# Mutations in a minibinder against a uracil-DNA glycosylase-like protein

The target was a uracil-DNA glycosylase-like domain-containing protein from the Bacteroidota/Chlorobiota group.

Target sequence: MDTKLRLKYGYPLDCNKCDNLNGKPKNISRIDPFHKNGTGLKLLLIGQDPTIFEEPERVNTVLMLKETKGKNGQLRKWLEKELIGTENFDKIEIYATNSVKCQFEKPPTLSNEGPLKFLKPKFEFCKFYLINEIENYKPDIVLTLGETAHKLFSKEIEVMNGKLIGEMKKDFSGNFVKAKIGNVGFYYSPCLHIKTFRVAETYGKQVFDFKKGLNEKLKKPVT

Starting binder sequence: GDSELLAHLESILEYFELNADEDDKDGEAFKFFKKQFDKLYKKIMKNASPELKKLAKAVKKEYF

All structures and binding effects described here were predicted by computation, and none is an experimental finding.

## p.His8Gln

The binder mutation p.His8Gln was predicted to bind worse than the starting design, which remained the reference. In the binder's first helix, His8 had hydrogen-bonded to the backbone of target Thr109 and rested against Gly114 and Pro115. Glutamine may have been a poor substitute for the flat ring, but the design could not be positioned reliably.

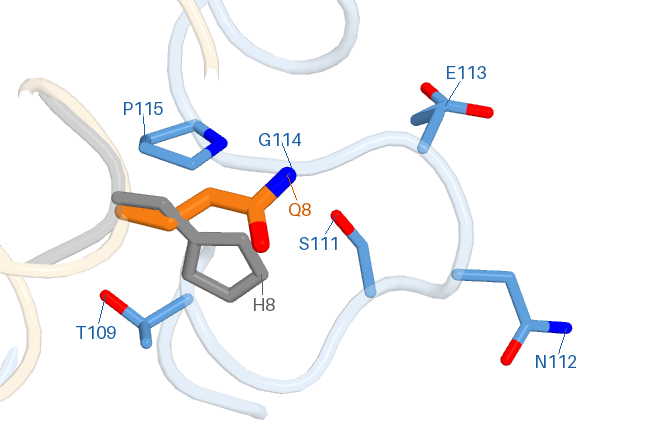
The p.His8Gln site near target Thr109, Gly114 and Pro115, with the old side chain gray, the new one orange and target residues blue. The close-ups each come from a single predicted structure, whose polar contacts are dashed; the text goes by what most predictions agree on, which may be fewer bonds.

## p.Ala7Ser

The neighboring mutation p.Ala7Ser was computed to be unfavorable and was dropped. Binder Ala7 had packed against target Glu147. An added hydroxyl could be costly to bury in such a close contact, although the binding geometry was too uncertain to show this.

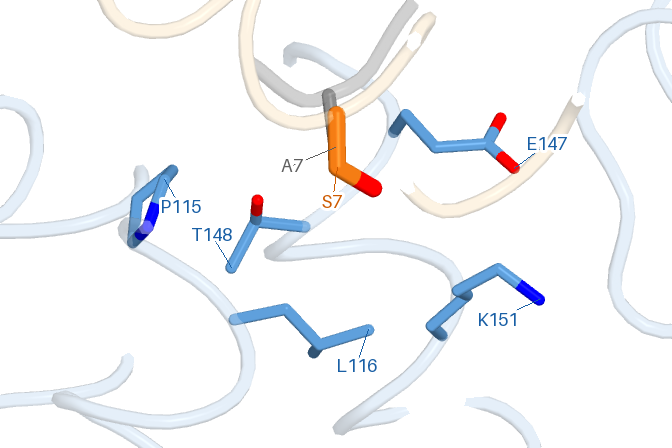
The p.Ala7Ser site with target Pro115, Glu147 and Lys151.

## p.Glu14Phe + p.Val59Ala

With p.Glu14Phe + p.Val59Ala, the design was predicted to bind better and became the reference. Binder Glu14 had packed against target His193; phenylalanine kept that contact and also reached Leu75, plausibly suiting a partly nonpolar surface better than a carboxylate. In the third helix, valine and alanine at position 59 both merely grazed target Val199. Elsewhere, binder Leu6 gained target Leu192, while binder Tyr15 lost its hydrogen bond to target Gln48. The contacts pointed toward Phe14, but neither mutation was tested alone.

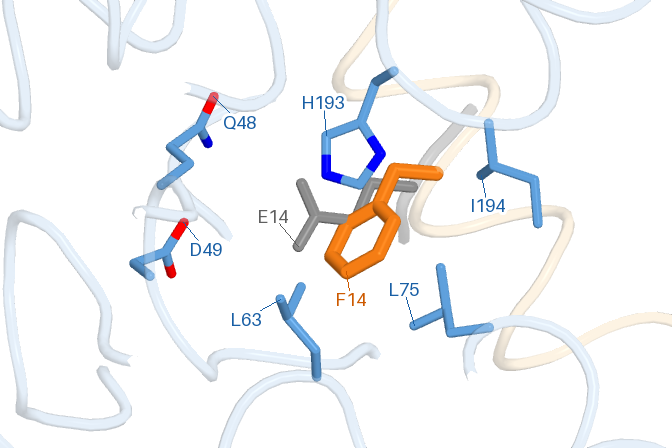
The p.Glu14Phe site with target Leu75, His193 and Ile194.

## p.Glu10Phe + p.Tyr63His

The pair p.Glu10Phe + p.Tyr63His was computed to be strongly unfavorable and was discarded. Binder Glu10 had nestled against target Gly146, His193 and Thr196, hydrogen-bonding to the backbone of Glu147 and His193. Binder Tyr63 had bonded to the backbone of target Lys195 and packed against Lys195 and Val199. No dependable structure emerged, but phenylalanine could not supply the glutamate's hydrogen bonds, and histidine had less reach than tyrosine.

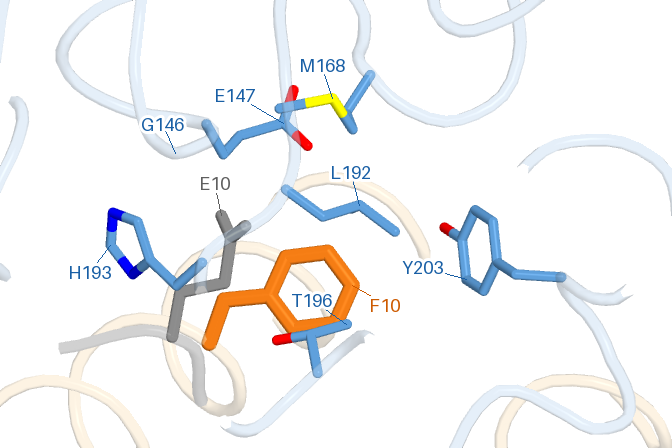
The p.Glu10Phe site with target Gly146, Glu147, His193 and Thr196.

## p.Tyr63Phe

The design carrying p.Tyr63Phe was predicted to bind worse, leaving the reference unchanged. The binder's ring still lay against target Lys195 and Val199, but the hydrogen bond to the Lys195 backbone disappeared, as did some first-helix contacts. Since only the hydroxyl had been removed, that group probably helped anchor the end of the third helix.

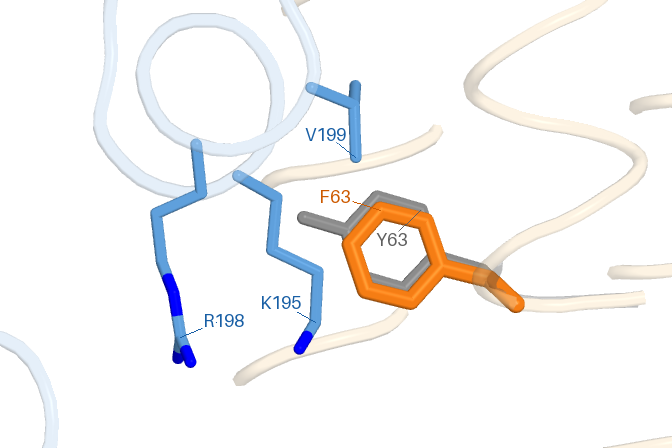
The p.Tyr63Phe site with target Lys195, Arg198 and Val199.

## p.Glu10Thr + p.Phe32Met

Much worse binding was predicted for p.Glu10Thr + p.Phe32Met, and neither was kept. Threonine was uncharged and probably too short to reach the target backbone groups that held binder Glu10. In the binder's second helix, methionine replaced a ring that had packed against target Phe53 and Leu110. Either loss could have mattered, and the placement of the binder was uncertain.

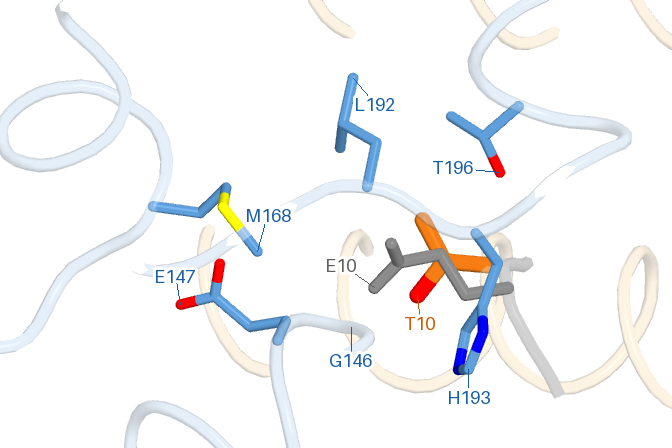
The p.Glu10Thr site with target Gly146, Glu147 and His193.

## p.Ser3Arg + p.Tyr15Ile

The combination p.Ser3Arg + p.Tyr15Ile left predicted binding essentially unchanged and was not adopted. Binder Arg3 added contact with target Glu167, but gave up the serine's hydrogen bond to Glu147 and brought positive charge near Lys151. Binder Ile15 kept target Pro107 and traded Thr51, Ile52 and Thr109 for Phe53. Gains and losses may have canceled, or both positions may have been tolerant.

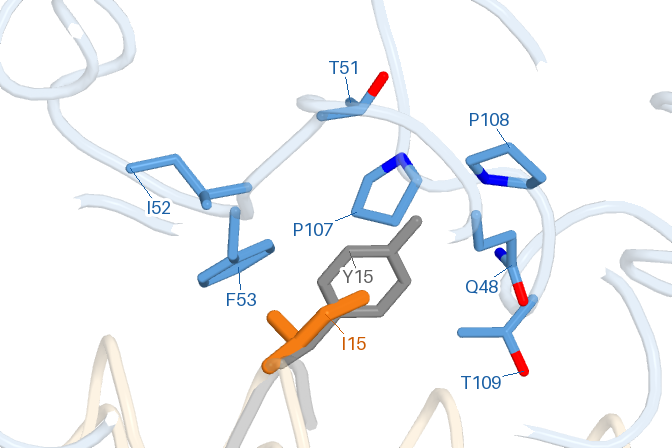
The p.Tyr15Ile site with target Thr51, Ile52, Phe53, Pro107 and Thr109.

## p.Leu6Lys + p.Glu62Trp

The design with p.Leu6Lys + p.Glu62Trp was predicted to bind far worse and was set aside. Binder Leu6 had packed against target Glu147, Met168 and Leu192, and binder Glu62 against target Val199. Lysine's charge presumably suited the largely nonpolar patch poorly, and tryptophan may have been too bulky. Without a trustworthy complex, neither explanation could be checked.

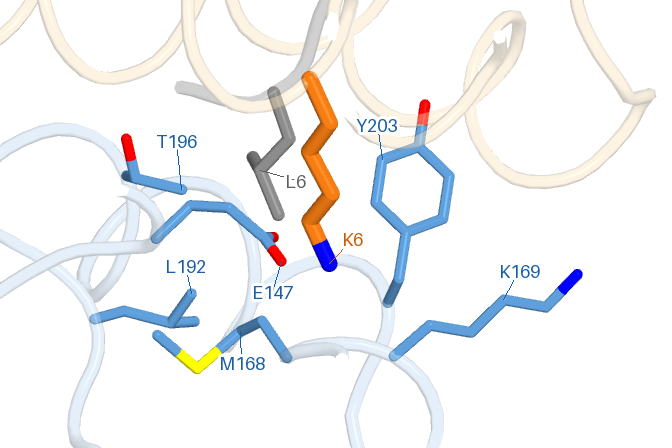
The p.Leu6Lys site with target Glu147, Met168 and Leu192.

## p.Ala7Leu + p.Leu18Met

Together, p.Ala7Leu + p.Leu18Met were computed to be highly unfavorable, so the reference stood. Binder Leu7 extended beyond target Glu147 to Pro115 and Leu116. Binder Met18 kept the leucine's contact with target Met64 and its backbone hydrogen bond to Arg58, adding Ile52 and Leu75. However, binder Ser3 lost its hold on target Glu147 and Lys151. The added packing did not explain the result; bulk at position 7 may instead have displaced the start of the helix.

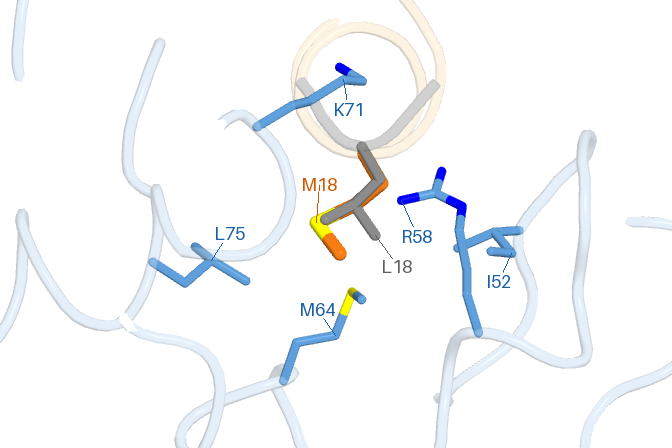
The p.Leu18Met site with target Ile52, Arg58, Met64 and Leu75.

## p.Glu10Lys

On its own, p.Glu10Lys was predicted to bind much worse and was rejected. Its binding mode was unresolved, but the chemistry suggested a cause. Binder Glu10 presumably accepted hydrogen bonds from the backbone amides of target Glu147 and His193, which lysine's positively charged tip could not do. Phenylalanine and threonine had likewise lacked the carboxylate.

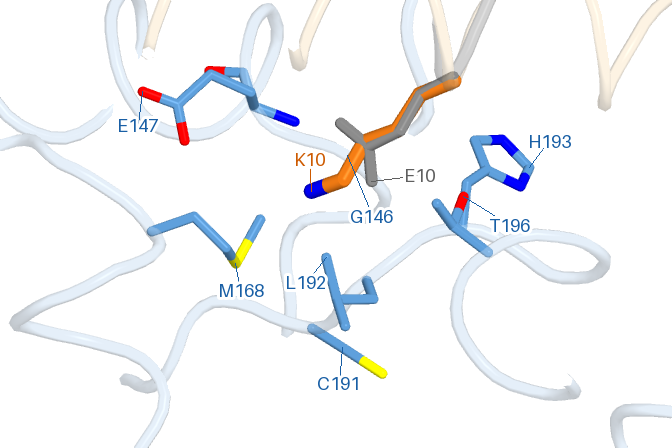
The p.Glu10Lys variant laid onto the earlier design's pose, with target Gly146, Glu147 and His193.

## p.Asn19Tyr

The mutation p.Asn19Tyr was computed to be favorable and joined Phe14 and Ala59 in the reference. At the end of the binder's first helix, Asn19 had touched target Phe53 and hydrogen-bonded to Arg58, Lys71 and the Glu54 backbone. Tyrosine relinquished Arg58 and Lys71, but lay along Ile52, Phe53 and Glu54 and bonded to the backbone of the latter two. A ring with a polar tip apparently suited this loop. Meanwhile, binder Asp2 gained a salt bridge to target Lys169, and binder His8 and Ser11 lost hydrogen bonds to target Thr109 and Gln48, respectively.

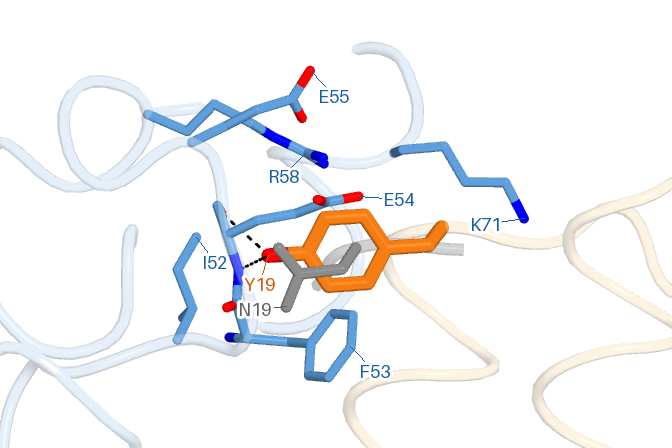
The p.Asn19Tyr site with target Ile52, Phe53, Glu54 and Arg58.

## p.Glu17Asp + p.Leu55Val

Worse binding was predicted for p.Glu17Asp + p.Leu55Val, and neither was retained. Binder Glu17 had formed salt bridges with target Lys195 and Arg198; aspartate kept Lys195 and gained a hydrogen bond to Gln74, but lost Arg198. In the third helix, binder Leu55 had contacted target Thr196, Val199, Ala200 and Tyr203, whereas valine reached only Tyr203. Both side chains kept their chemical character, so reduced reach was the likely problem.

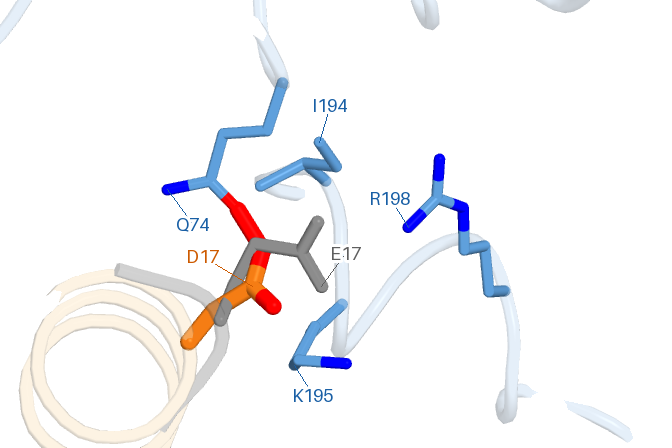
The p.Glu17Asp site with target Gln74, Lys195 and Arg198.

## p.Leu18Ile + p.Leu55Glu

The mutations p.Leu18Ile + p.Leu55Glu were computed to be markedly unfavorable and were not carried forward. Binder Ile18 reproduced the leucine's packing against target Ile52 and its backbone hydrogen bond to Arg58. Binder Glu55, however, touched only target Thr196, placing a charge beside a mostly hydrophobic surface. As with valine, lost packing at position 55 seemed the likelier cause, although it was not isolated.

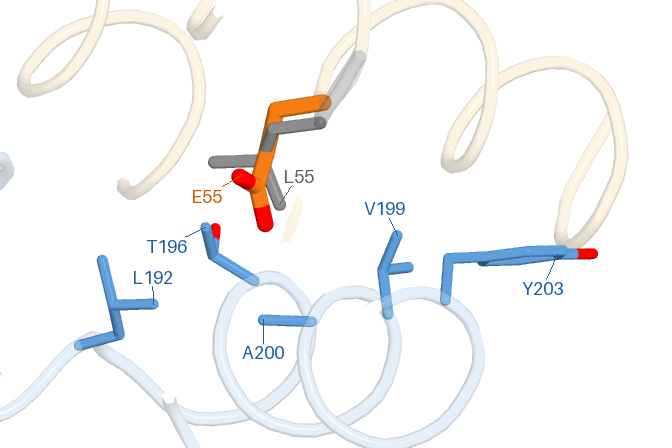
The p.Leu55Glu site with target Thr196, Val199, Ala200 and Tyr203.

## p.Glu17Tyr + p.Glu62Ile

With p.Glu17Tyr + p.Glu62Ile, the design was predicted to bind far worse, and the reference stayed. Binder Tyr17 still packed against target Gln74 and Lys195, but the salt bridges to Lys195 and Arg198 were gone. Binder Ile62 touched target Val199, as glutamate had. New contacts elsewhere, including binder Phe14 with target Ile194, did not compensate. As with aspartate, diminished charge pairing at position 17 offered an explanation, though Ile62 may have contributed.

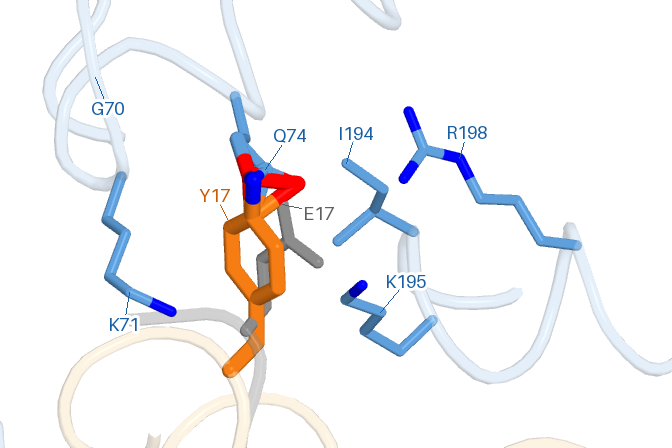
The p.Glu17Tyr site with target Gln74, Lys195 and Arg198.

## p.Ser11Tyr

The design bearing p.Ser11Tyr was predicted to bind better and became the reference. Binder Ser11 had contacted only target Thr109, through packing and a hydrogen bond. Tyrosine gave up that bond but packed against Gln48, Thr109 and His193, suggesting that the ring filled space that serine had left empty.

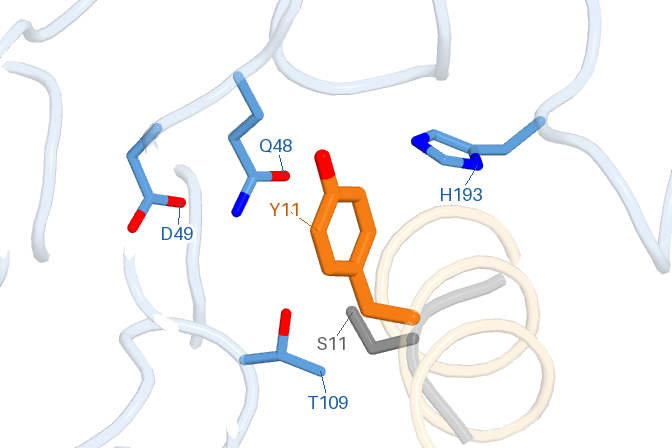
The p.Ser11Tyr site with target Gln48, Thr109 and His193.

## The final design and the target's preferences

The best design combined p.Ser11Tyr + p.Glu14Phe + p.Asn19Tyr + p.Val59Ala. It was predicted to bind far better than the starting design, with a confidently modelled interface.

Final binder sequence: GDSELLAHLEYILFYFELYADEDDKDGEAFKFFKKQFDKLYKKIMKNASPELKKLAKAAKKEYF

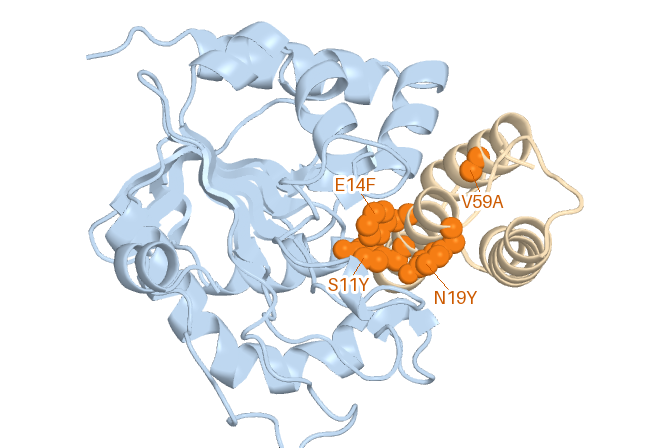
The whole final complex, with the target pale blue, the binder pale orange and side chains that differ from the start as orange spheres.

The binder's first helix carried most of the interface, and the predictions favored aromatic side chains along it: Tyr11 against target Gln48, Thr109 and His193, Tyr19 along the Ile52–Glu54 loop, and probably Phe14 against Leu75 and His193. They also favored keeping polar anchors, with binder Glu10 bonded to the target backbone at Glu147 and His193, Glu17 paired with Lys195 and Arg198, and the Tyr63 hydroxyl directed at the Lys195 backbone. Leucine appeared to suit binder position 6, beside target Met168 and Leu192, and position 55, beside Val199 and Ala200, although this evidence came from paired mutations. Alanine was preferred at position 7, and histidine over glutamine at position 8.

The predictions argued against replacing Glu10, shortening or neutralizing Glu17, removing the Tyr63 hydroxyl, shrinking Leu55, or putting charge at either leucine site. Added bulk was favored where it appeared to fill open space while leaving these anchors intact.